The target was a polymerase nucleotidyl transferase domain-containing protein from Gammaproteobacteria, possibly just one domain of it. Its site combined hydrophobic and charged side chains from helices, strands and loops.

Target sequence: MNAITSFLKQKRQKFLELAKIYGANNVRVFGSVARGEANVQSDVYFLVYMNTDDFGLLQRVALIQDLEALLGKKVDVATENSLHWYIRERVIKEAIPINKMNDCI

Starting minibinder, 63 residues: SMIRAYRRAIRFLLSRGEGFERLQRAMERAVRRMEAEGRLTEKGLQELAEILLSYLVPYRYLQ

A model of the two together, with the target as the first chain:
Amino acid sequence: MNAITSFLKQKRQKFLELAKIYGANNVRVFGSVARGEANVQSDVYFLVYMNTDDFGLLQRVALIQDLEALLGKKVDVATENSLHWYIRERVIKEAIPINKMNDCI
Amino acid sequence: SMIRAYRRAIRFLLSRGEGFERLQRAMERAVRRMEAEGRLTEKGLQELAEILLSYLVPYRYLQ
Repeated sequence: MNAITSFLKQKRQKFLELAKIYGANNVRVFGSVARGEANVQSDVYFLVYMNTDDFGLLQRVALIQDLEALLGKKVDVATENSLHWYIRERVIKEAIPINKMNDCI
Repeated sequence: SMIRAYRRAIRFLLSRGEGFERLQRAMERAVRRMEAEGRLTEKGLQELAEILLSYLVPYRYLQ
């Protein structure tokens, strides 16, 4: 099962609107949720696009905190440029837009 | 203040990864140095955050 995936699908629009408030768009998930391996202890990883990385530190933290409040789980948020170099290619390849998660079932 | 907000943000991000105590101490040392040199600015703290976060190995992602 994947209660995280079900919740993301059910509340998809709310997640997209929340990201937009912070100037983030192109909201994707990566990690165990994207790979279909998530369990009840899994952290949730979001990959987003933001217009200005240089001024996004406070926005990034606020978005993380709001996403955690919505999900009730640990969350992290990355942009393509903020991804650790060791995982960047893998993450971009595996990331799934949350607006397309239903299409994969 | 904006400086205080940036410091809280960095601490929050560091607390989510392995090595928090070591990186928090490194952050405190860097902030004191920046302050002594008159470089404690929002841009400086943003750059410090990027440096410190680069040392957080993404173990949680790889797990």

Every structure and binding effect described here was predicted by computation, not measured. Each mutant was made from the best design up to that point, called the template. Swaps always refer to binder residues.

## Leu62

The first swap, leucine 62 to alanine, shortened a third-helix side chain that rested on target Tyr86 and Ile87. The mutant was predicted to bind more weakly than the template. It had no reliable pose, so the loss of hydrophobic contact was only a plausible explanation.

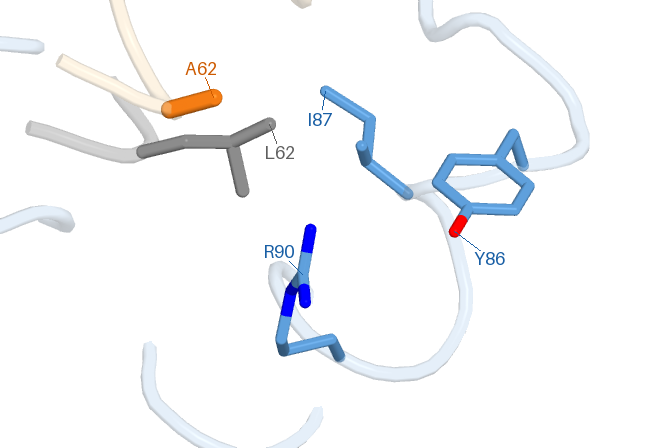
Leucine 62 to alanine beside target Tyr86, Ile87 and Arg90, with the old side chain gray, the new one orange and target residues blue. In every panel, a dashed line is a polar contact in that particular model; the discussion ignores those that don't recur across predictions.

## Leu56 and Pro58

Leucine 56 to serine came with proline 58 to tyrosine. Leu56 had no lasting target contact, while Pro58 lay against target His84 and Ile87. The pair made the binder superior in predicted binding, and it became the template. Tyr58 added target Tyr86 to those partners, and Ser56 grazed target Asp76. Binder residues 54, 55 and 57 also gained contacts. Removing a proline may have let the helix settle closer, though neither swap was tested alone.

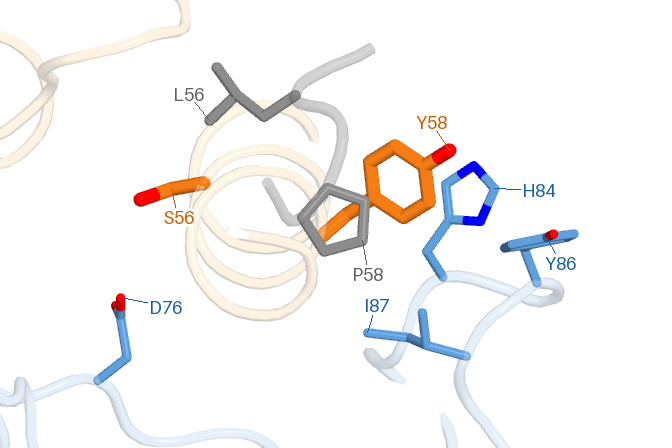
Leucine 56 to serine and proline 58 to tyrosine, with target Asp76, His84, Tyr86 and Ile87.

## Arg16

Arginine 16 to serine replaced a first-helix residue that formed salt bridges with target Glu68 and Asp76 and hydrogen-bonded to the backbone of target Val75. Predicted binding went sharply downward. Ser16 touched only target Lys74, and contacts shifted elsewhere. Serine probably lacked both the reach and the charge to hold the two carboxylates.

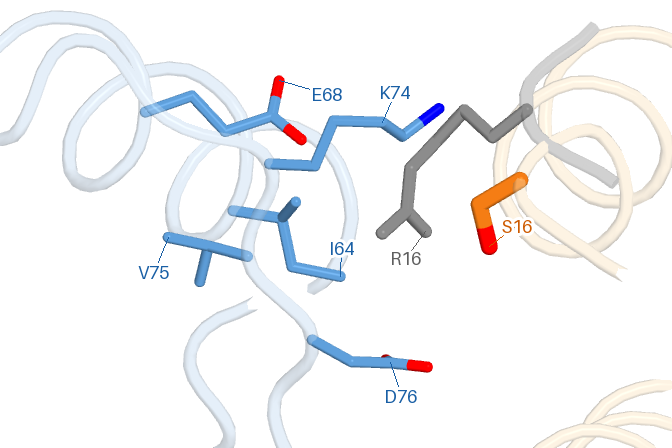
Arginine 16 to serine, with target Ile64, Glu68, Lys74, Val75 and Asp76.

## Gln46 and Ser54

This mutant combined glutamine 46 to arginine with serine 54 to glutamine. Gln46 skimmed target Leu57, and Ser54 hydrogen-bonded to the backbone of target Ser82. It was expected to bind more tightly than the template, and both swaps were kept. Arg46 leaned on Leu57, while Gln54 preserved the hydrogen bond and reached target His84. Either longer side chain could have helped by covering more surface.

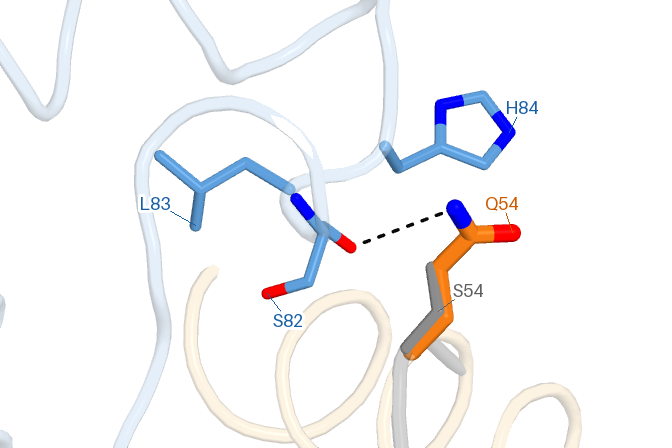
Serine 54 to glutamine, with target Ser82, Leu83 and His84.

## Met34 and Leu40

Methionine 34 to valine, in the second helix, accompanied leucine 40 to isoleucine, in a loop. Neither original residue steadily touched the target. With these swaps, predicted affinity fell. The new residues also stayed clear, but binder Leu62 lost target Tyr86. Branching near the backbone may have disturbed the binder's own packing.

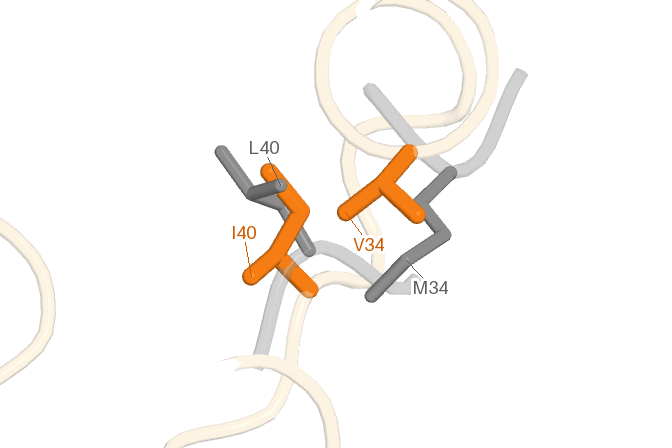
Methionine 34 to valine and leucine 40 to isoleucine, with no target residue near enough to draw.

## Glu50

Glutamate 50 to aspartate shortened a side chain lying against target Leu57. The mutant underperformed the template in the prediction. Asp50 only brushed target Leu57 and Arg60, and binder Gln54 lost its hydrogen bond to target Ser82. Since the charge was unchanged, length or aspartate's poorer fit in helices probably mattered.

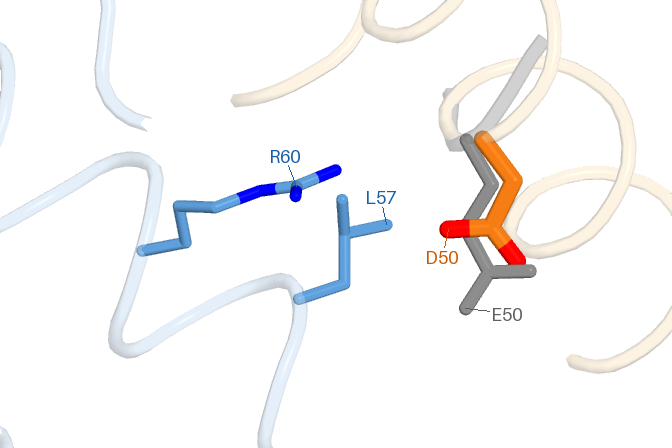
Glutamate 50 to aspartate, with target Leu57 and Arg60.

## Arg46 and Leu53

Arginine 46 to leucine was paired with leucine 53 to glutamate. Arg46 rested on target Leu57, and Leu53 lightly touched target Leu57, Arg60, Val61, Ile64 and Asp76. The mutant was computed to be a much weaker binder. Leu46 kept its contact. Glu53 bridged to target Arg60 but sat near the like-charged Asp76, which lost its salt bridge to binder Arg16. The Gln54 hydrogen bond to the target also went. An acid in this partly hydrophobic pocket was the likelier cause, although it was not isolated.

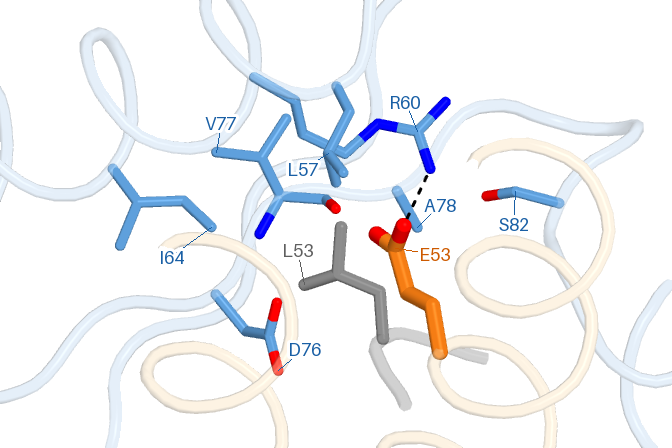
Leucine 53 to glutamate, with target residues including Leu57, Arg60, Ile64 and Asp76.

## Glu50 and Leu53

Glutamate 50 to methionine and leucine 53 to alanine altered two residues that touched target Leu57, the second only lightly. Together they left the binder inferior to the template in modelled binding. Met50 turned to target Phe55, Ala53 made just glancing contacts, and binder Val57 lost target Phe30. Alanine may have underfilled the pocket, but either swap could have contributed.

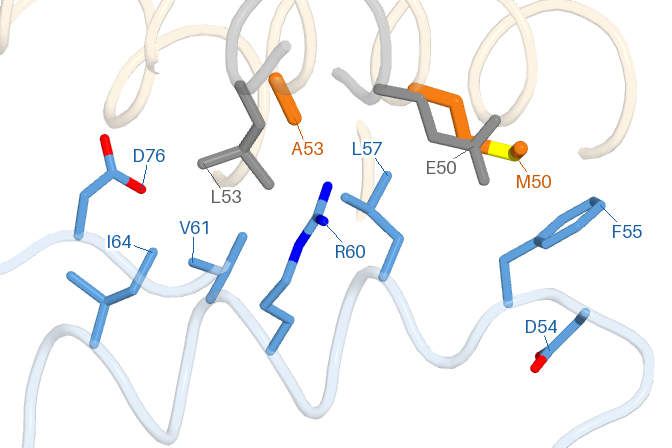
Glutamate 50 to methionine and leucine 53 to alanine, with target residues including Phe55, Leu57 and Arg60.

## Leu48

Leucine 48 to alanine trimmed a third-helix residue with no persistent target contact. Predicted binding moved upward, and this mutant became the template. Ala48 did not reach the target either, but binder Ser56 gained a hydrogen bond to target Asp76, while binder Glu18 lost a salt bridge to target Lys74. The smaller side chain perhaps allowed the helix to reseat.

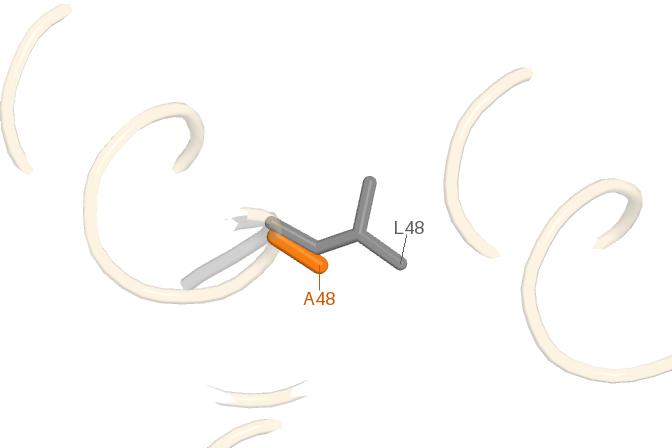
Leucine 48 to alanine, with no target residue close enough to show.

## Ala5

Alanine 5 to arginine enlarged a first-helix residue sitting on target Leu58. The mutant was expected to bind about as tightly as the template and was not kept. Arg5 retained that contact, and the bridge from binder Glu18 to target Lys74 returned. The extra length presumably pointed into solvent.

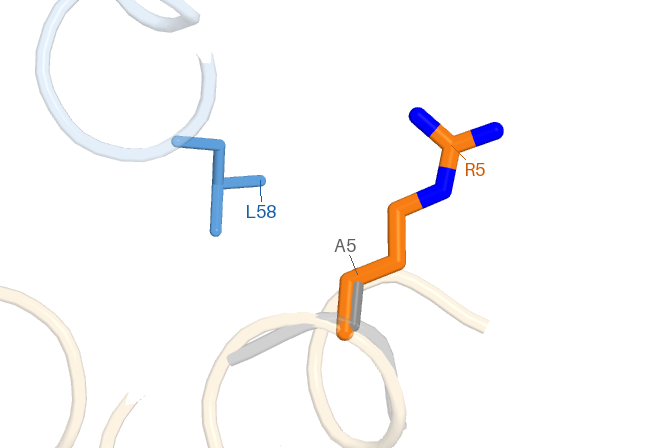
Alanine 5 to arginine, with target Leu58.

## Ala5 again

Alanine 5 to proline changed the same neighbor of target Leu58. Predicted affinity held, and the template stayed. Pro5 still touched Leu58, and the helix probably tolerated proline because this position lay near its start.

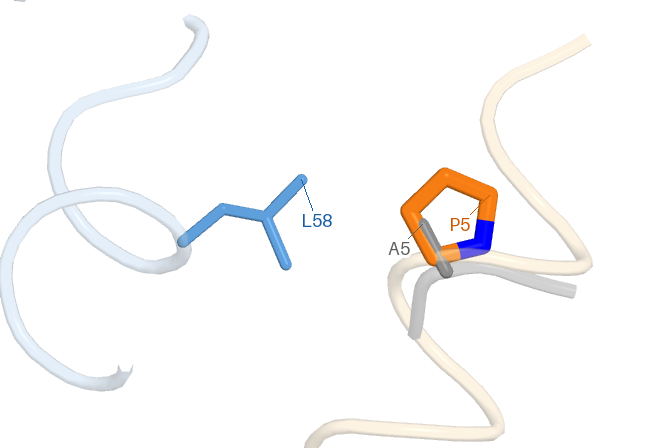
Alanine 5 to proline, with target Leu58.

## Ala49

Alanine 49 to leucine added bulk where the third helix met target Leu57. The mutant roughly matched the template in predicted binding and was set aside. Leu49 also reached target Val61, but binder Tyr6 lost target Leu57, so the gains and losses may have canceled.

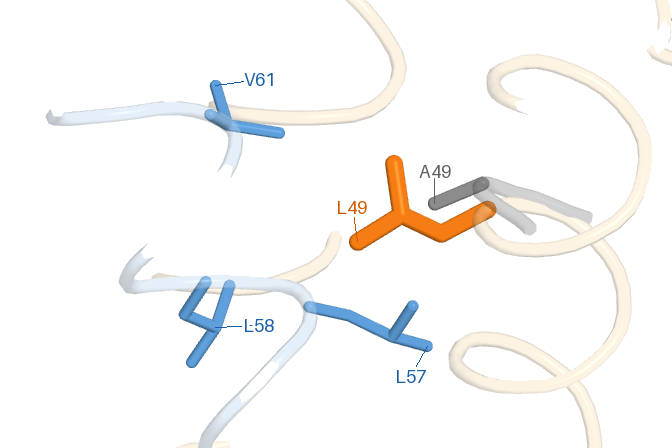
Alanine 49 to leucine, with target Leu57, Leu58 and Val61.

## Tyr61

Tyrosine 61 to isoleucine removed a ring that contacted target Phe30, Gly31, Ile87, Arg90, Val91 and Glu94 and hydrogen-bonded to the last. The mutant was predicted to be neither clearly stronger nor weaker, so the template remained. Ile61 lay against target Phe30, Tyr45 and Ile87. Hydrophobic packing apparently sufficed without the hydrogen bond.

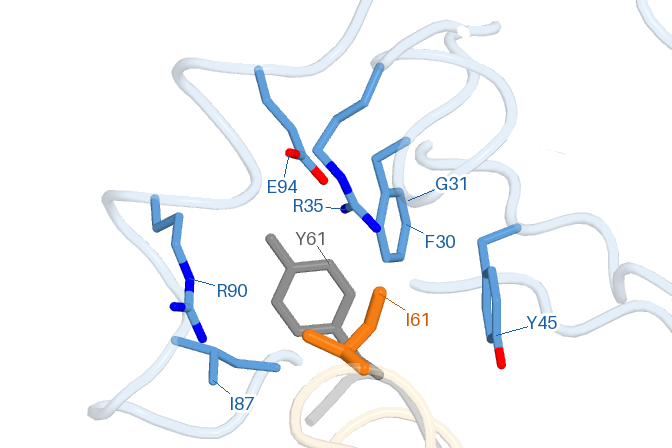
Tyrosine 61 to isoleucine, with target residues including Phe30, Tyr45, Ile87 and Glu94.

## Ala9

Alanine 9 to valine modestly enlarged a first-helix residue facing target Val61. Modelled binding was on par with the template, which was retained. Val9 kept that contact, while binder Leu53 shifted from target Leu57 toward Arg60 and Ile64. There seemed to be room for a little more bulk.

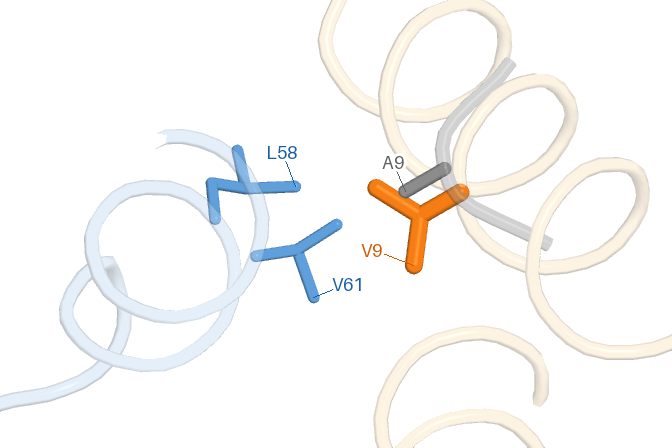
Alanine 9 to valine, with target Leu58 and Val61.

## Ala9 again

Alanine 9 to tryptophan put a far larger side chain opposite target Val61. Predicted binding dropped steeply. Trp9 touched target Leu57, Leu58 and Val61, but binder Met2 and Ala5 lost their holds on target Phe55 and Leu58. The ring probably wedged the start of the helix away.

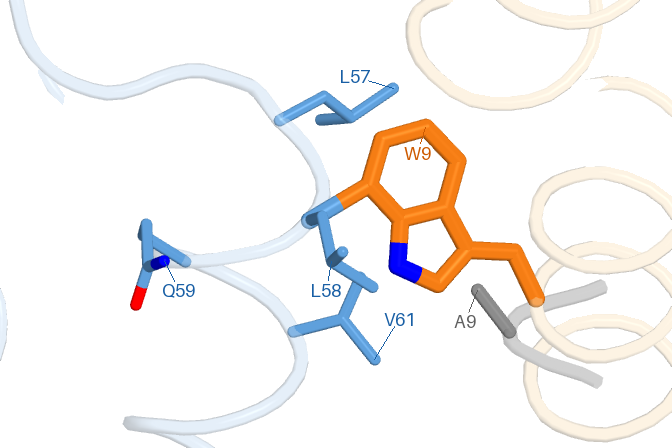
Alanine 9 to tryptophan, with target Leu57, Leu58, Gln59 and Val61.

## Gly17 and Glu50

Glycine 17 to alanine, at a loop position without steady target contact, joined glutamate 50 to aspartate, beside target Leu57. The mutant was expected to bind more weakly than the template. Ala17 stayed clear. Asp50 kept Leu57 and bridged to target Arg60, yet binder Gln54 again lost its hydrogen bond. That repetition pointed to the aspartate, without excluding an effect of Ala17.

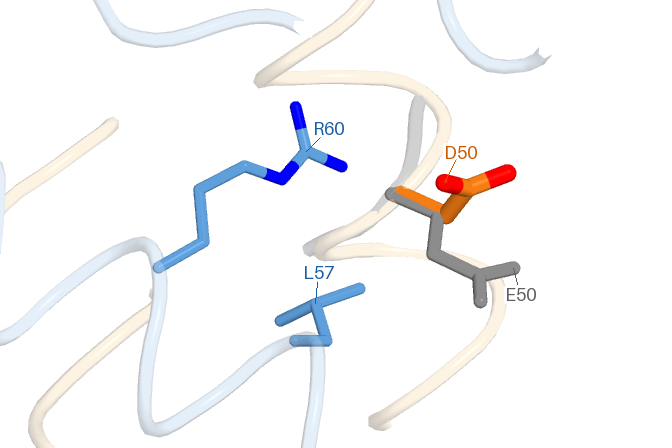
Glutamate 50 to aspartate, with target Leu57 and Arg60.

## Ala5 and Leu40

Alanine 5 to arginine, next to target Leu58, was combined with leucine 40 to isoleucine, away from the interface. Predicted affinity was about unchanged, and neither swap was adopted. Contacts resembled those with Arg5 alone. Ile40 thus looked tolerated, hinting that Val34 had caused the earlier decline, though the templates differed.

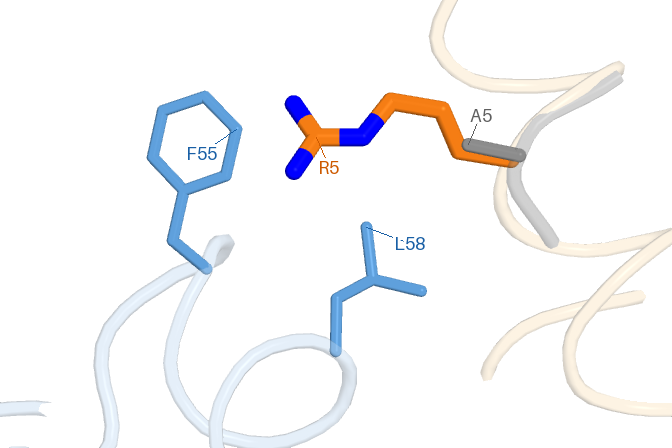
Alanine 5 to arginine, with target Phe55 and Leu58.

## The final design

The best design was the leucine 48 to alanine mutant, which also carried Arg46, Gln54, Ser56 and Tyr58. Its predicted binding far exceeded that of the starting design, and its interface was modelled with confidence.

Final sequence: SMIRAYRRAIRFLLSRGEGFERLQRAMERAVRRMEAEGRLTEKGLREAAEILLQYSVYYRYLQ

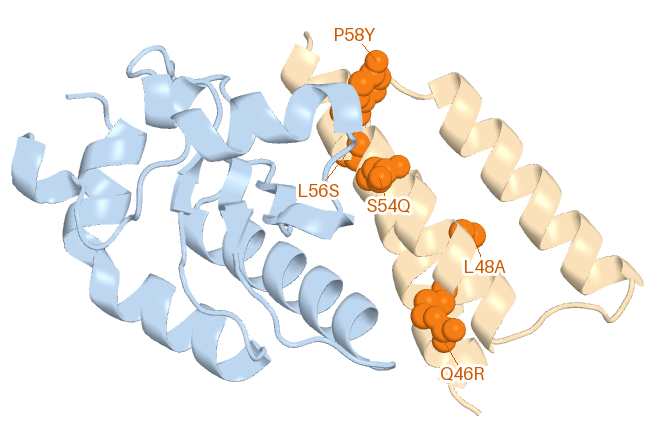
The whole complex, with the target pale blue, the binder pale orange and side chains that differ from the start as orange spheres.

## What the target wanted

The predictions favored a long, positive side chain at binder position 16, facing target Glu68 and Asp76. Along the target helix bearing Leu57, Leu58 and Val61, binder Tyr6, Phe12 and Leu53 supplied hydrophobic cover. Position 9 needed to stay fairly small, whereas positions 5 and 49 tolerated larger residues.

Around target Phe30, His84, Tyr86 and Ile87, the favored designs had tyrosine at binder position 58, a sizable hydrophobic residue at 61 and leucine at 62. Binder Gln54 and Ser56 offered hydrogen bonds to target Ser82 and Asp76, helped indirectly, it seemed, by alanine at 48.

The predictions disfavored serine at binder position 16, tryptophan at 9, alanine at 62 and aspartate at 50. Glutamate or alanine at 53 and valine at 34 were suspect, though seen only in paired swaps. Neither mutant with a new salt bridge to target Arg60 improved predicted binding, so preserving the existing polar network looked more useful than adding acids beside it.